Interviewer: The target is the phasin domain-containing protein from Palleronia caenipelagi: MAATAKKVETKVENAAEKVENKVEKLADRASANLNAATNEARTFASLYTTALRSFAEGVIEVDKLILSKLSNTASETVQQGQQILKARDVKTAIAMTAISTQSALDRNVSDTKEVLDLANARLQESLEPFKTYA

The starting design is a 72-residue minibinder: MKEFERLIDGFVKAKNRFNGFRLLIVKVLYRRAEDEGSPEEIEAAAKQLEKLIKMMEKSRRKSLKMIEKFKS

Folding the sequences together gives this model.
């Protein structure tokens, strides 16, 4: 369980790093294409860069939340599995499994909602600079 | 947007793998009931396994609906 949580942690971190690199490349390309003497072109490049950095921050925050939720899930799964396997009779073990699984499934739904809510909030935040420019 | 979708898809897949582990535990418990239990205990274990599978499918569908709304 700890190794599985570590593998997921690494996968999430790699995904965040990949997004950060894409953001940097886009910002560099925008800057290179803007060689103009006009303030309007420089303003758009600044807004674009700000939005991309805000987006990257949002992805990192979602990654952190996902990692936290999965770490808690892994810990709960191991702890509950250990308790269930220590039960002396099959009837007790089945009852414990039903209770712990129902709780875990309820948490899966609430965790998914929380992650989606954060993702939506961060996405909207990254679009904020363009609302006043247009 | 594609980056958030990829992270969320991986999240749900990881959660499903932990649920798979819980299903494995129940299968082991059913085997113990067959080896050690009375007919009543075996029947109770089978009913609980069926209930668990239905709950896991319902939870999976709820999560998929929320993700589809996010992607739309």
């Amino acid at each position: 369980m700890a190794a599985t949580a570590k593998k997921v942690e690494t996968k999430v971190e790699n995904a965040a790093e990949k997004v950060e690199n894409k953001v940097e490349k886009l910002a560099d390309r925008a800057s290179a294409n803007l060689n103009a003497a006009t303030n309007e072109a420089r303003t758009f490049a600044s807004l674009y860069t700000t939005a991309l950095r805000s987006f990257a921050e949002g992805v990192i925050e979602v990654d952190k939340l996902i990692l936290s939720k999965l770490s808690n899930t892994a810990s709960e799964t191991v702890q509950q599995g250990q308790q269930i396997l220590k039960a002396r009779d099959v009837k007790t073990a089945i009852a414990m499994t039903a209770i712990s699984t129902q709780s875990a499934l309820d948490r899966n739904v609430s965790d998914t909602k929380e992650v989606l809510d954060l993702a939506n909030a961060r996405l909207q935040e990254s679009l904020e600079p363009f609302k006043t420019y247009a | 947007m594609k980056e958030f979708e990829r992270l969320i898809d991986g999240f749900v897949k990881a959660k499903n793998r932990f649920n798979g582990f819980r299903l494995l535990i129940v299968k082991v418990l059913y085997r113990r009931a067959e080896d050690e239990g009375s007919p009543e205990e075996i029947e109770a274990a089978a009913k609980q396994l069926e209930k668990l599978i239905k709950m896991m499918e319902k939870s999976r569908r709820k999560s998929l609906k929320m993700i589809e709304k996010f992607k739309s």

All structures and changes in binding here come from computation, not measurement.

What does S59R do in the binder's second helix?

Designer: Predicted affinity is about the same. Serine touches the target's L105, while arginine also reaches V109 and forms a salt bridge with D106. The binder's K15 loses its packing against target D111, which may offset the gain. The starting design remains the current lead.

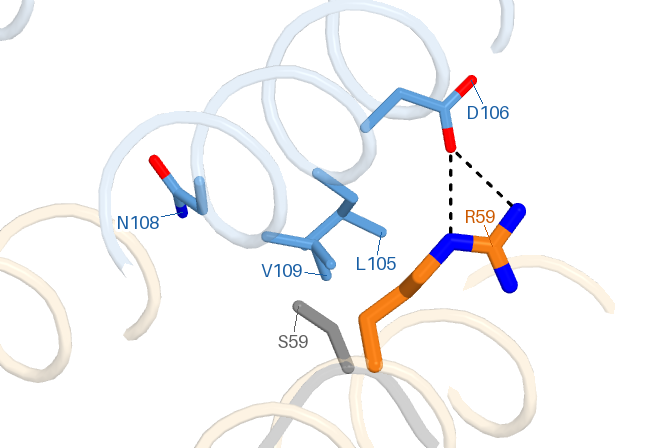
S59R near target L105, D106 and V109, with the old side chain gray, the new one orange and target residues blue. Throughout, dashed lines are the polar contacts of just the one model drawn; only those that persist from model to model count as bonds in the text.

Interviewer: What about E3P, at the start of the first helix?

Designer: The modelled interface improves. Glutamate rests against the target's V59, and proline adds F55. Proline is often comfortable in a helix's first turn, and its nonpolar ring probably suits this greasy patch better than a charge does. E3P becomes part of the current lead.

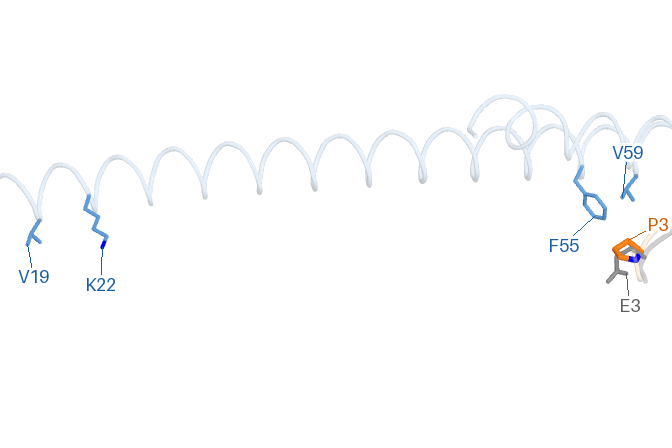
E3P with target F55 and V59.

Interviewer: And F18H together with M56E?

Designer: Predicted affinity is lower, so neither is kept. In the first helix, F18 lies across the target's T73, A74 and T77; histidine gives up A74 but hydrogen-bonds to T77. In the second, M56 leans on target L105, which glutamate hardly reaches. Lost nonpolar contact is a plausible cause, though either mutation could be responsible.

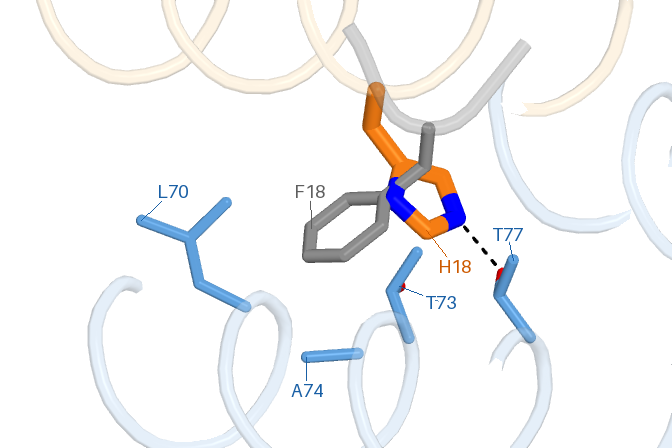
F18H with target T73, A74 and T77.

Interviewer: How does M66F fare, toward the end of the second helix?

Designer: The modelled interface deteriorates. Methionine fits against the target's V109, T112 and K113, whereas phenylalanine misses T112. A flexible chain seems to follow this surface better than a rigid ring, and M66 stays.

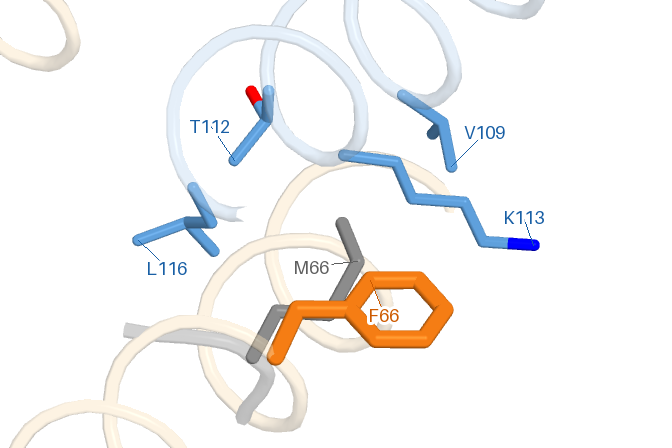
M66F with target V109, T112 and K113.

Interviewer: What happens with L7R and I8Y in the first helix?

Designer: Predicted affinity is much lower, and both are dropped. Arginine forms a salt bridge with the target's D63 and reaches I66, but abandons leucine's contacts with V59 and V62. Tyrosine keeps isoleucine's partner, target L116, and adds V115 and A119, while the binder's F4 loses target L123. The added charge or bulk may disturb this hydrophobic cluster despite the new contacts.

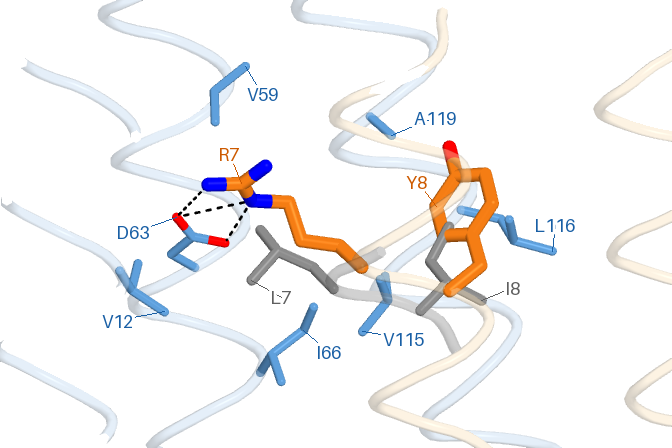
L7R and I8Y with target V59, D63, I66, V115, L116 and A119.

Interviewer: Suppose L7K, L29M, L52E and M56F come together?

Designer: The modelled interface deteriorates sharply, and the binder has no reliable placement. In the current lead, L7 meets the target's V59, V62 and D63, and L29 meets I84, A93 and T97. Binder L52 and M56 cover target T101 and L105, respectively. Putting charges in place of two packing leucines may be costly, but no mutation is isolated. None is kept.

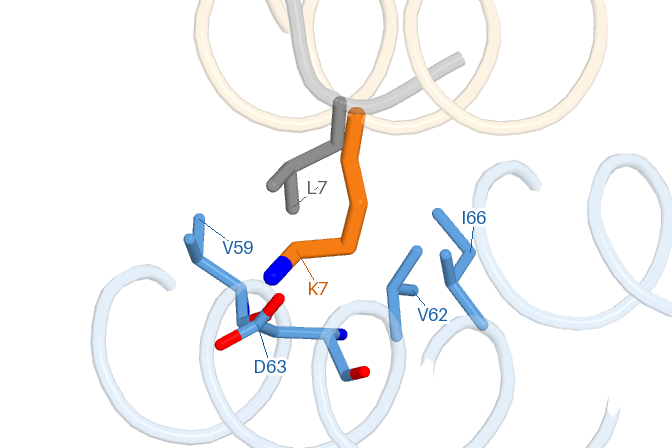
L7K with target V59, V62 and D63, the variant overlaid on the earlier design's pose.

Interviewer: And M56F by itself?

Designer: That gives lower predicted affinity. The ring keeps methionine's contact with target L105 and adds T101, but the binder's distant R32 loses a hydrogen bond to the backbone of target A87. Perhaps the bulk shifts the binder; the local contacts alone do not explain it. Methionine stays.

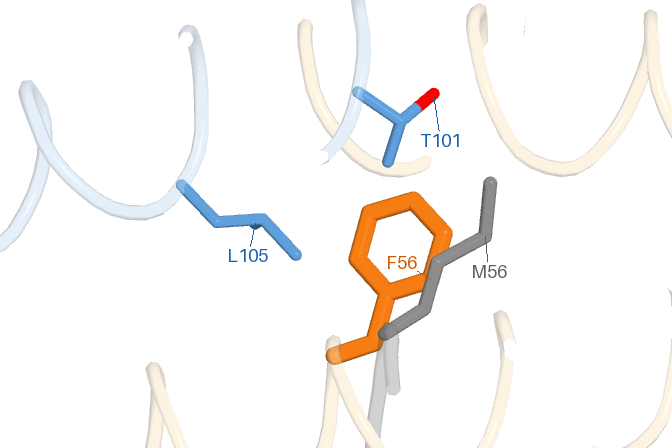
M56F with target T101 and L105.

Interviewer: What does R22Y do in the first helix?

Designer: The modelled interface is essentially unchanged. Arginine hydrogen-bonds to the target's Q80 and touches A104, while tyrosine lies against S100 and A104. Trading a polar bond for ring packing looks like an even exchange, and the current lead stands.

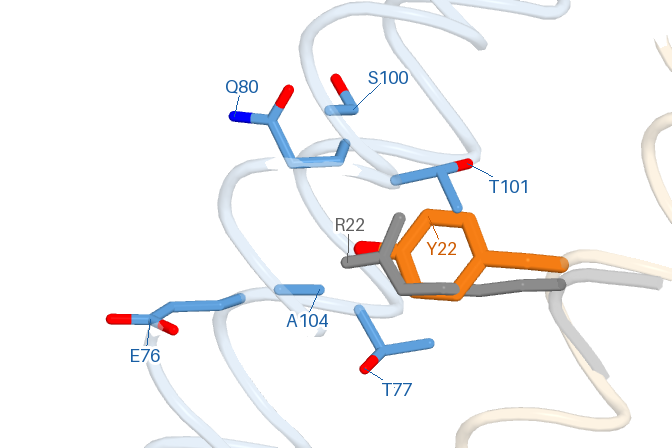
R22Y with target Q80, S100 and A104.

Interviewer: Further along that helix, what about L29K with R32K?

Designer: Predicted affinity is far lower, with no dependable pose, so both are discarded. L29 normally nestles against the target's I84, A93 and T97, and R32 hydrogen-bonds to the backbone of target L85 and A87. Lysine would bring charge into the first site and lack arginine's broad hydrogen-bonding group at the second. Either could matter.

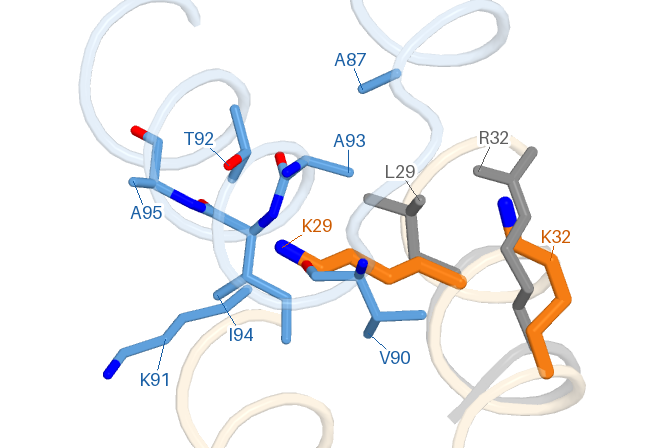
L29K and R32K with target A87, V90, A93 and I94, the variant overlaid on the earlier design's pose.

Interviewer: How about F70G, near the binder's C-terminus?

Designer: The modelled interface deteriorates greatly. Phenylalanine covers the target's L116, A119 and N120, whereas glycine only grazes N120. The binder's M1 also loses target L123. The ring appears to anchor this end of the interface, and glycine may loosen the helix too. F70 stays.

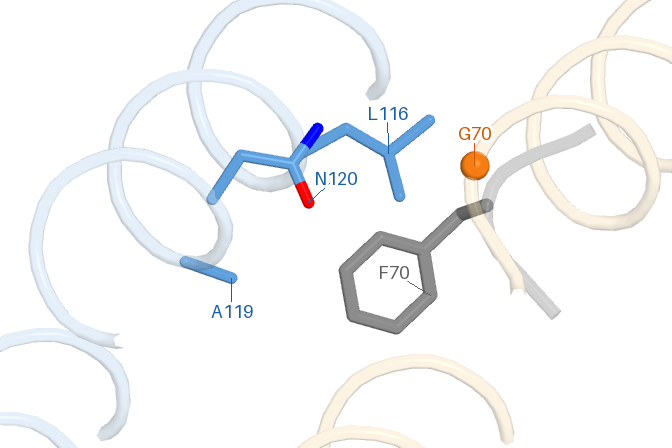
F70G with target L116, A119 and N120.

Interviewer: What comes of pairing F18N with S59R?

Designer: Much lower predicted affinity, and no trustworthy pose. The variant replaces the ring lying on the target's T73, A74 and T77, along with a serine that here hydrogen-bonds to the backbone of target L105. S59R alone was neutral in the starting design, so suspicion falls on F18N or the combination. Neither is kept.

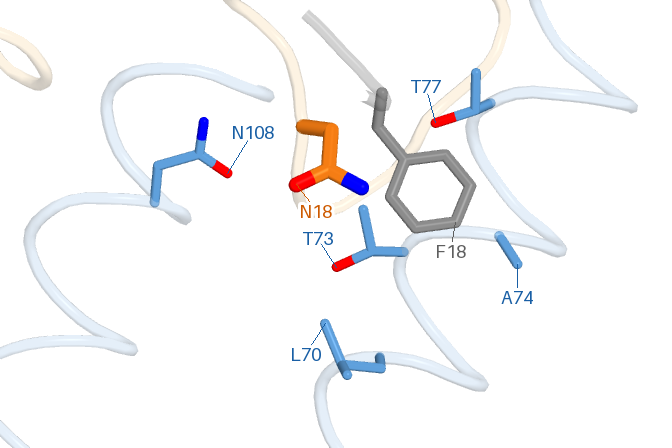
F18N with target T73, A74 and T77, the variant overlaid on the earlier design's pose.

Interviewer: And F4Y with K15L, both in the first helix?

Designer: Predicted affinity is higher, and both join the current lead. Tyrosine keeps phenylalanine's place among the target's F55, G58, V59, V62, A119 and L123, and adds a hydrogen bond to the V59 backbone. Leucine still touches target N108 but gives up lysine's hydrogen bonds to T73 and N108 and its salt bridge with D111. The new hydrogen bond may help, as may not having to strip water from a lysine; this variant cannot separate them.

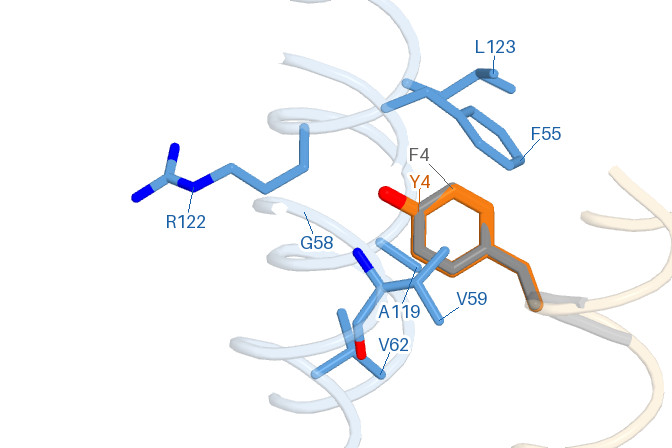
F4Y with target F55, G58, V59, V62, A119 and L123.

Interviewer: What does F18N do on that background, alongside V26L?

Designer: The modelled interface holds about level. Asparagine loses the ring's contact with target A74, but keeps T73 and T77 and hydrogen-bonds to T77. Leucine at binder position 26 touches target T97, just as valine does. So position 18 can do without a ring in this setting, although neither mutation is adopted.

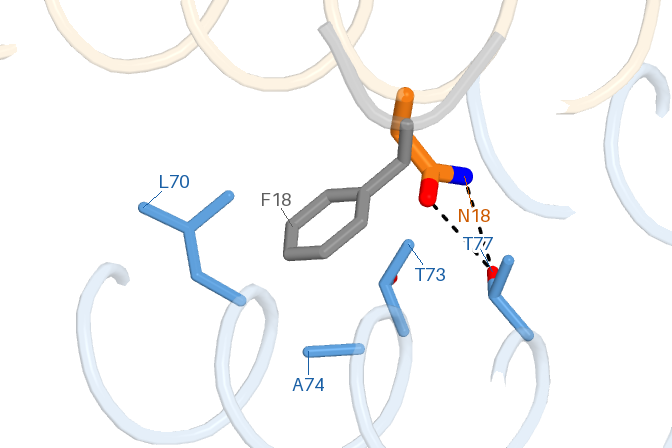
F18N with target T73, A74 and T77.

Interviewer: What about M1Y, in the loop at the binder's N-terminus?

Designer: Predicted affinity is far lower. Both side chains touch the target's L123, so that contact does not explain it. Elsewhere, binder I25 loses target I84, binder R32 loses its bond to the target's L85 backbone, and binder I67 loses target T112. That hints at a shift of the whole binder. M1 is retained.

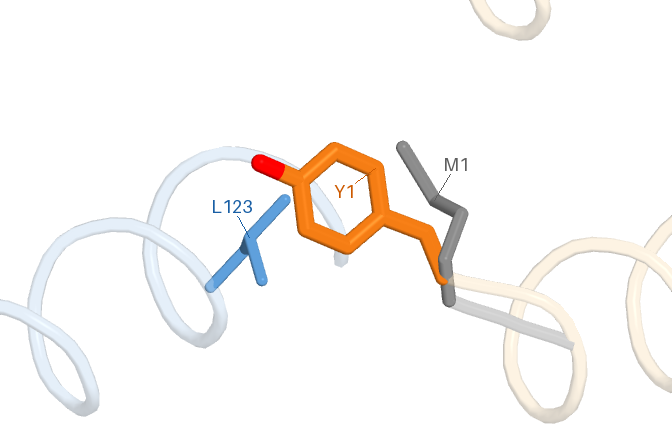
M1Y with target L123.

Interviewer: How do F18N, R22Y, V28I and E41L fare as a set?

Designer: The modelled interface improves, and all four enter the current lead. N18 again hydrogen-bonds to the target's T77. Y22 trades arginine's hydrogen bonds to target Q80 and S100 for packing across T77, Q80, S100 and A104. I28 has less contact with target L85 than valine did. In the second helix, L41 keeps glutamate's contact with target V90 and adds K91, and Q48 gains a bond to the target's I94 backbone. R22Y alone was neutral earlier, so the gain may come from the combination or from leucine's better match to V90.

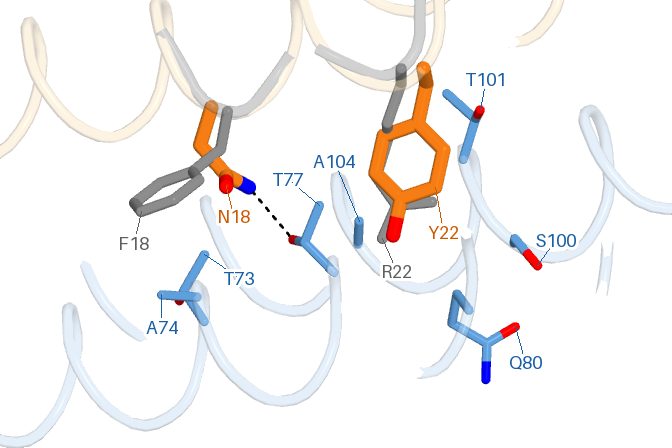
R22Y and F18N with target T73, T77, Q80, S100 and A104.

Interviewer: And F21K, S59R, S63I and I67V together?

Designer: Predicted affinity barely moves. K21 touches the target's T77 as phenylalanine did, R59 again forms a salt bridge with target D106, and I63 reaches target N108, V109 and T112 where serine made little contact. Binder position 67 stays peripheral. Against those gains, binder L7 loses target V62 and binder V26 loses target T97, perhaps cancelling them. The current lead is unchanged.

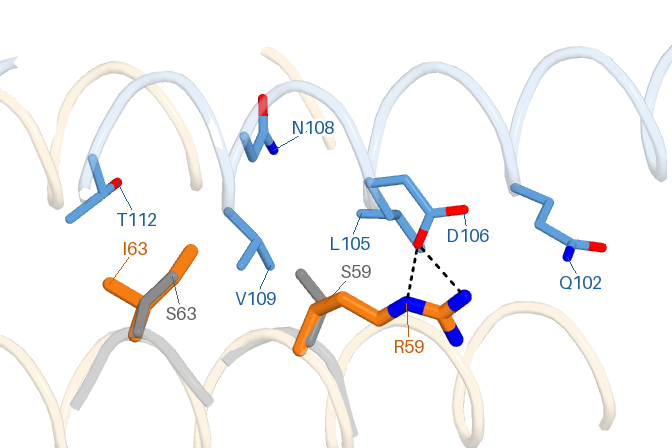
S59R and S63I with target L105, D106, N108, V109 and T112.

Interviewer: What happens with M1V and V26N?

Designer: There is no clear change in the modelled interface. Valine gives up methionine's contact with target L123 and only brushes F55, while asparagine lets go of target T97. Both original contacts seem dispensable, so the trouble with M1Y probably lay in adding tyrosine rather than removing methionine. Neither mutation is carried forward.

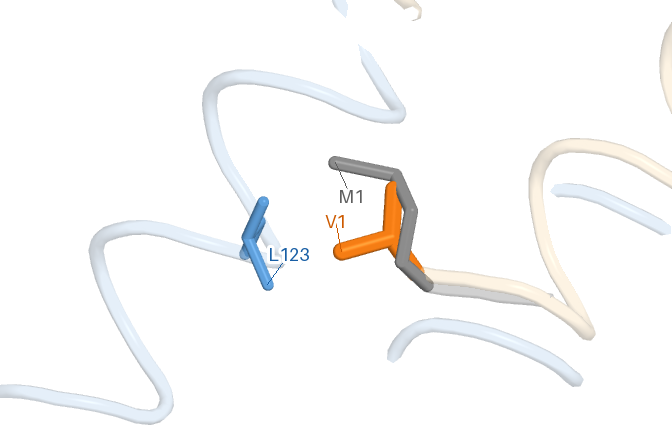
M1V with target L123.

Interviewer: What about Y4V, F11R, I25R and S59A?

Designer: Predicted affinity is drastically lower, and the binder's position becomes uncertain. Valine would underfill Y4's site around target F55, V59 and L123. Arginines would replace F11, which lies among target I66, L70 and V115, and I25, which meets target I84. Alanine shortens the serine beside target L105. Lost hydrophobic packing is the likely cause, without any single mutation being identifiable. All are dropped.

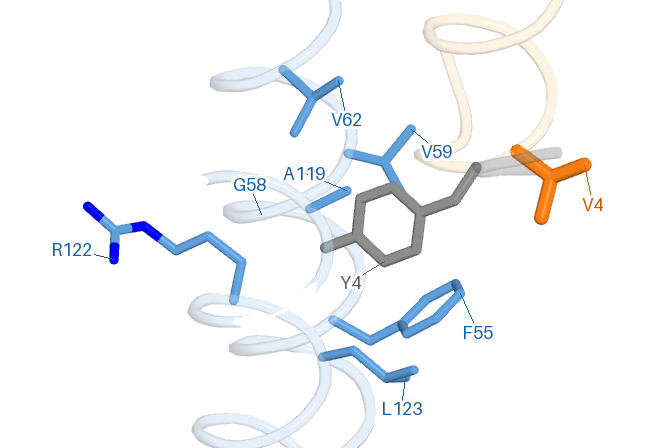
Y4V with target F55, V59, V62 and L123, the variant overlaid on the earlier design's pose.

Interviewer: And N18Y with Q48M?

Designer: The modelled interface stays much as it was. Tyrosine regains the target's A74 but loses asparagine's hydrogen bond to T77. Methionine touches target I94 and A98, forfeiting glutamine's bonds to T97 and the I94 backbone. Packing seems to substitute for hydrogen bonding without advantage, so neither is kept.

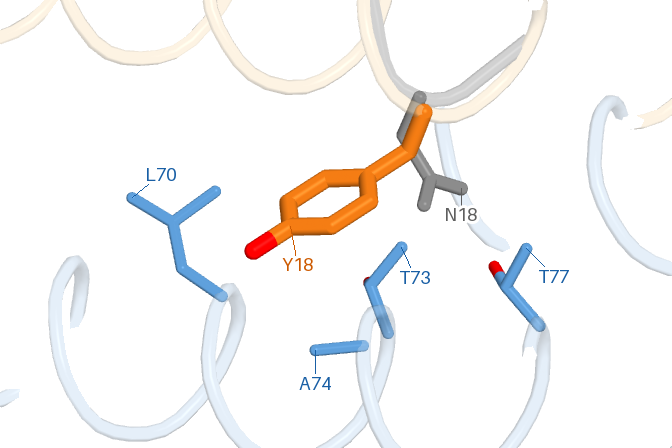
N18Y with target T73, A74 and T77.

Interviewer: Which design comes out best overall?

Designer: The one carrying E3P, F4Y, K15L, F18N, R22Y, V28I and E41L. Its predicted affinity is far higher than the starting design's, and its interface is modelled with confidence.

Its sequence is: MKPYERLIDGFVKALNRNNGFYLLIVKILYRRAEDEGSPELIEAAAKQLEKLIKMMEKSRRKSLKMIEKFKS

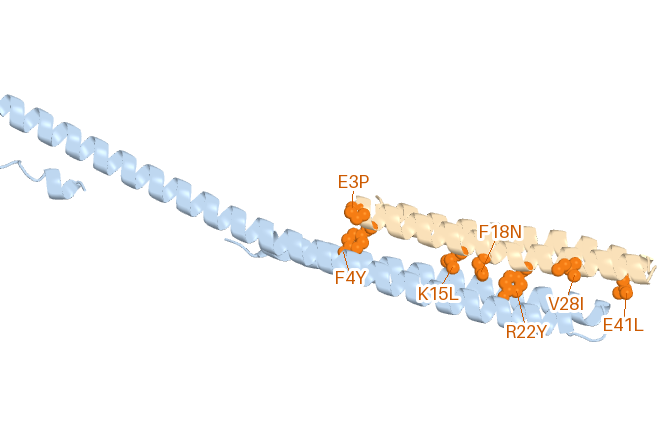
The final complex, with the target pale blue, the binder pale orange and side chains that differ from the start as orange spheres.

Interviewer: What does this target want from a binder?

Designer: The predictions favor a long, mostly hydrophobic contact along both binder helices. At one end, they favor proline at binder position 3 against target F55 and V59, an aromatic ring at 4 in the neighboring pocket, and F70 over target L116 and A119. Flexible methionines at binder positions 56 and 66 do better than phenylalanine beside target L105 and T112. Binder L7, I8, F11, I25, L29 and R32 look worth preserving, though they were only changed in groups.

The best model also has binder L15 near target L70, N18 bonded to target T77, Y22 across target Q80 and A104, and L41 against target V90, each introduced alongside other mutations. Binder positions 18, 22 and 26 can accept different kinds of side chain, depending on their neighbors.

The predictions argue against tyrosine at binder position 1, stripping away the large anchoring rings, and placing charges in the hydrophobic patches. An extra salt bridge, whether to target D63 or D106, is not enough to raise predicted affinity in these variants.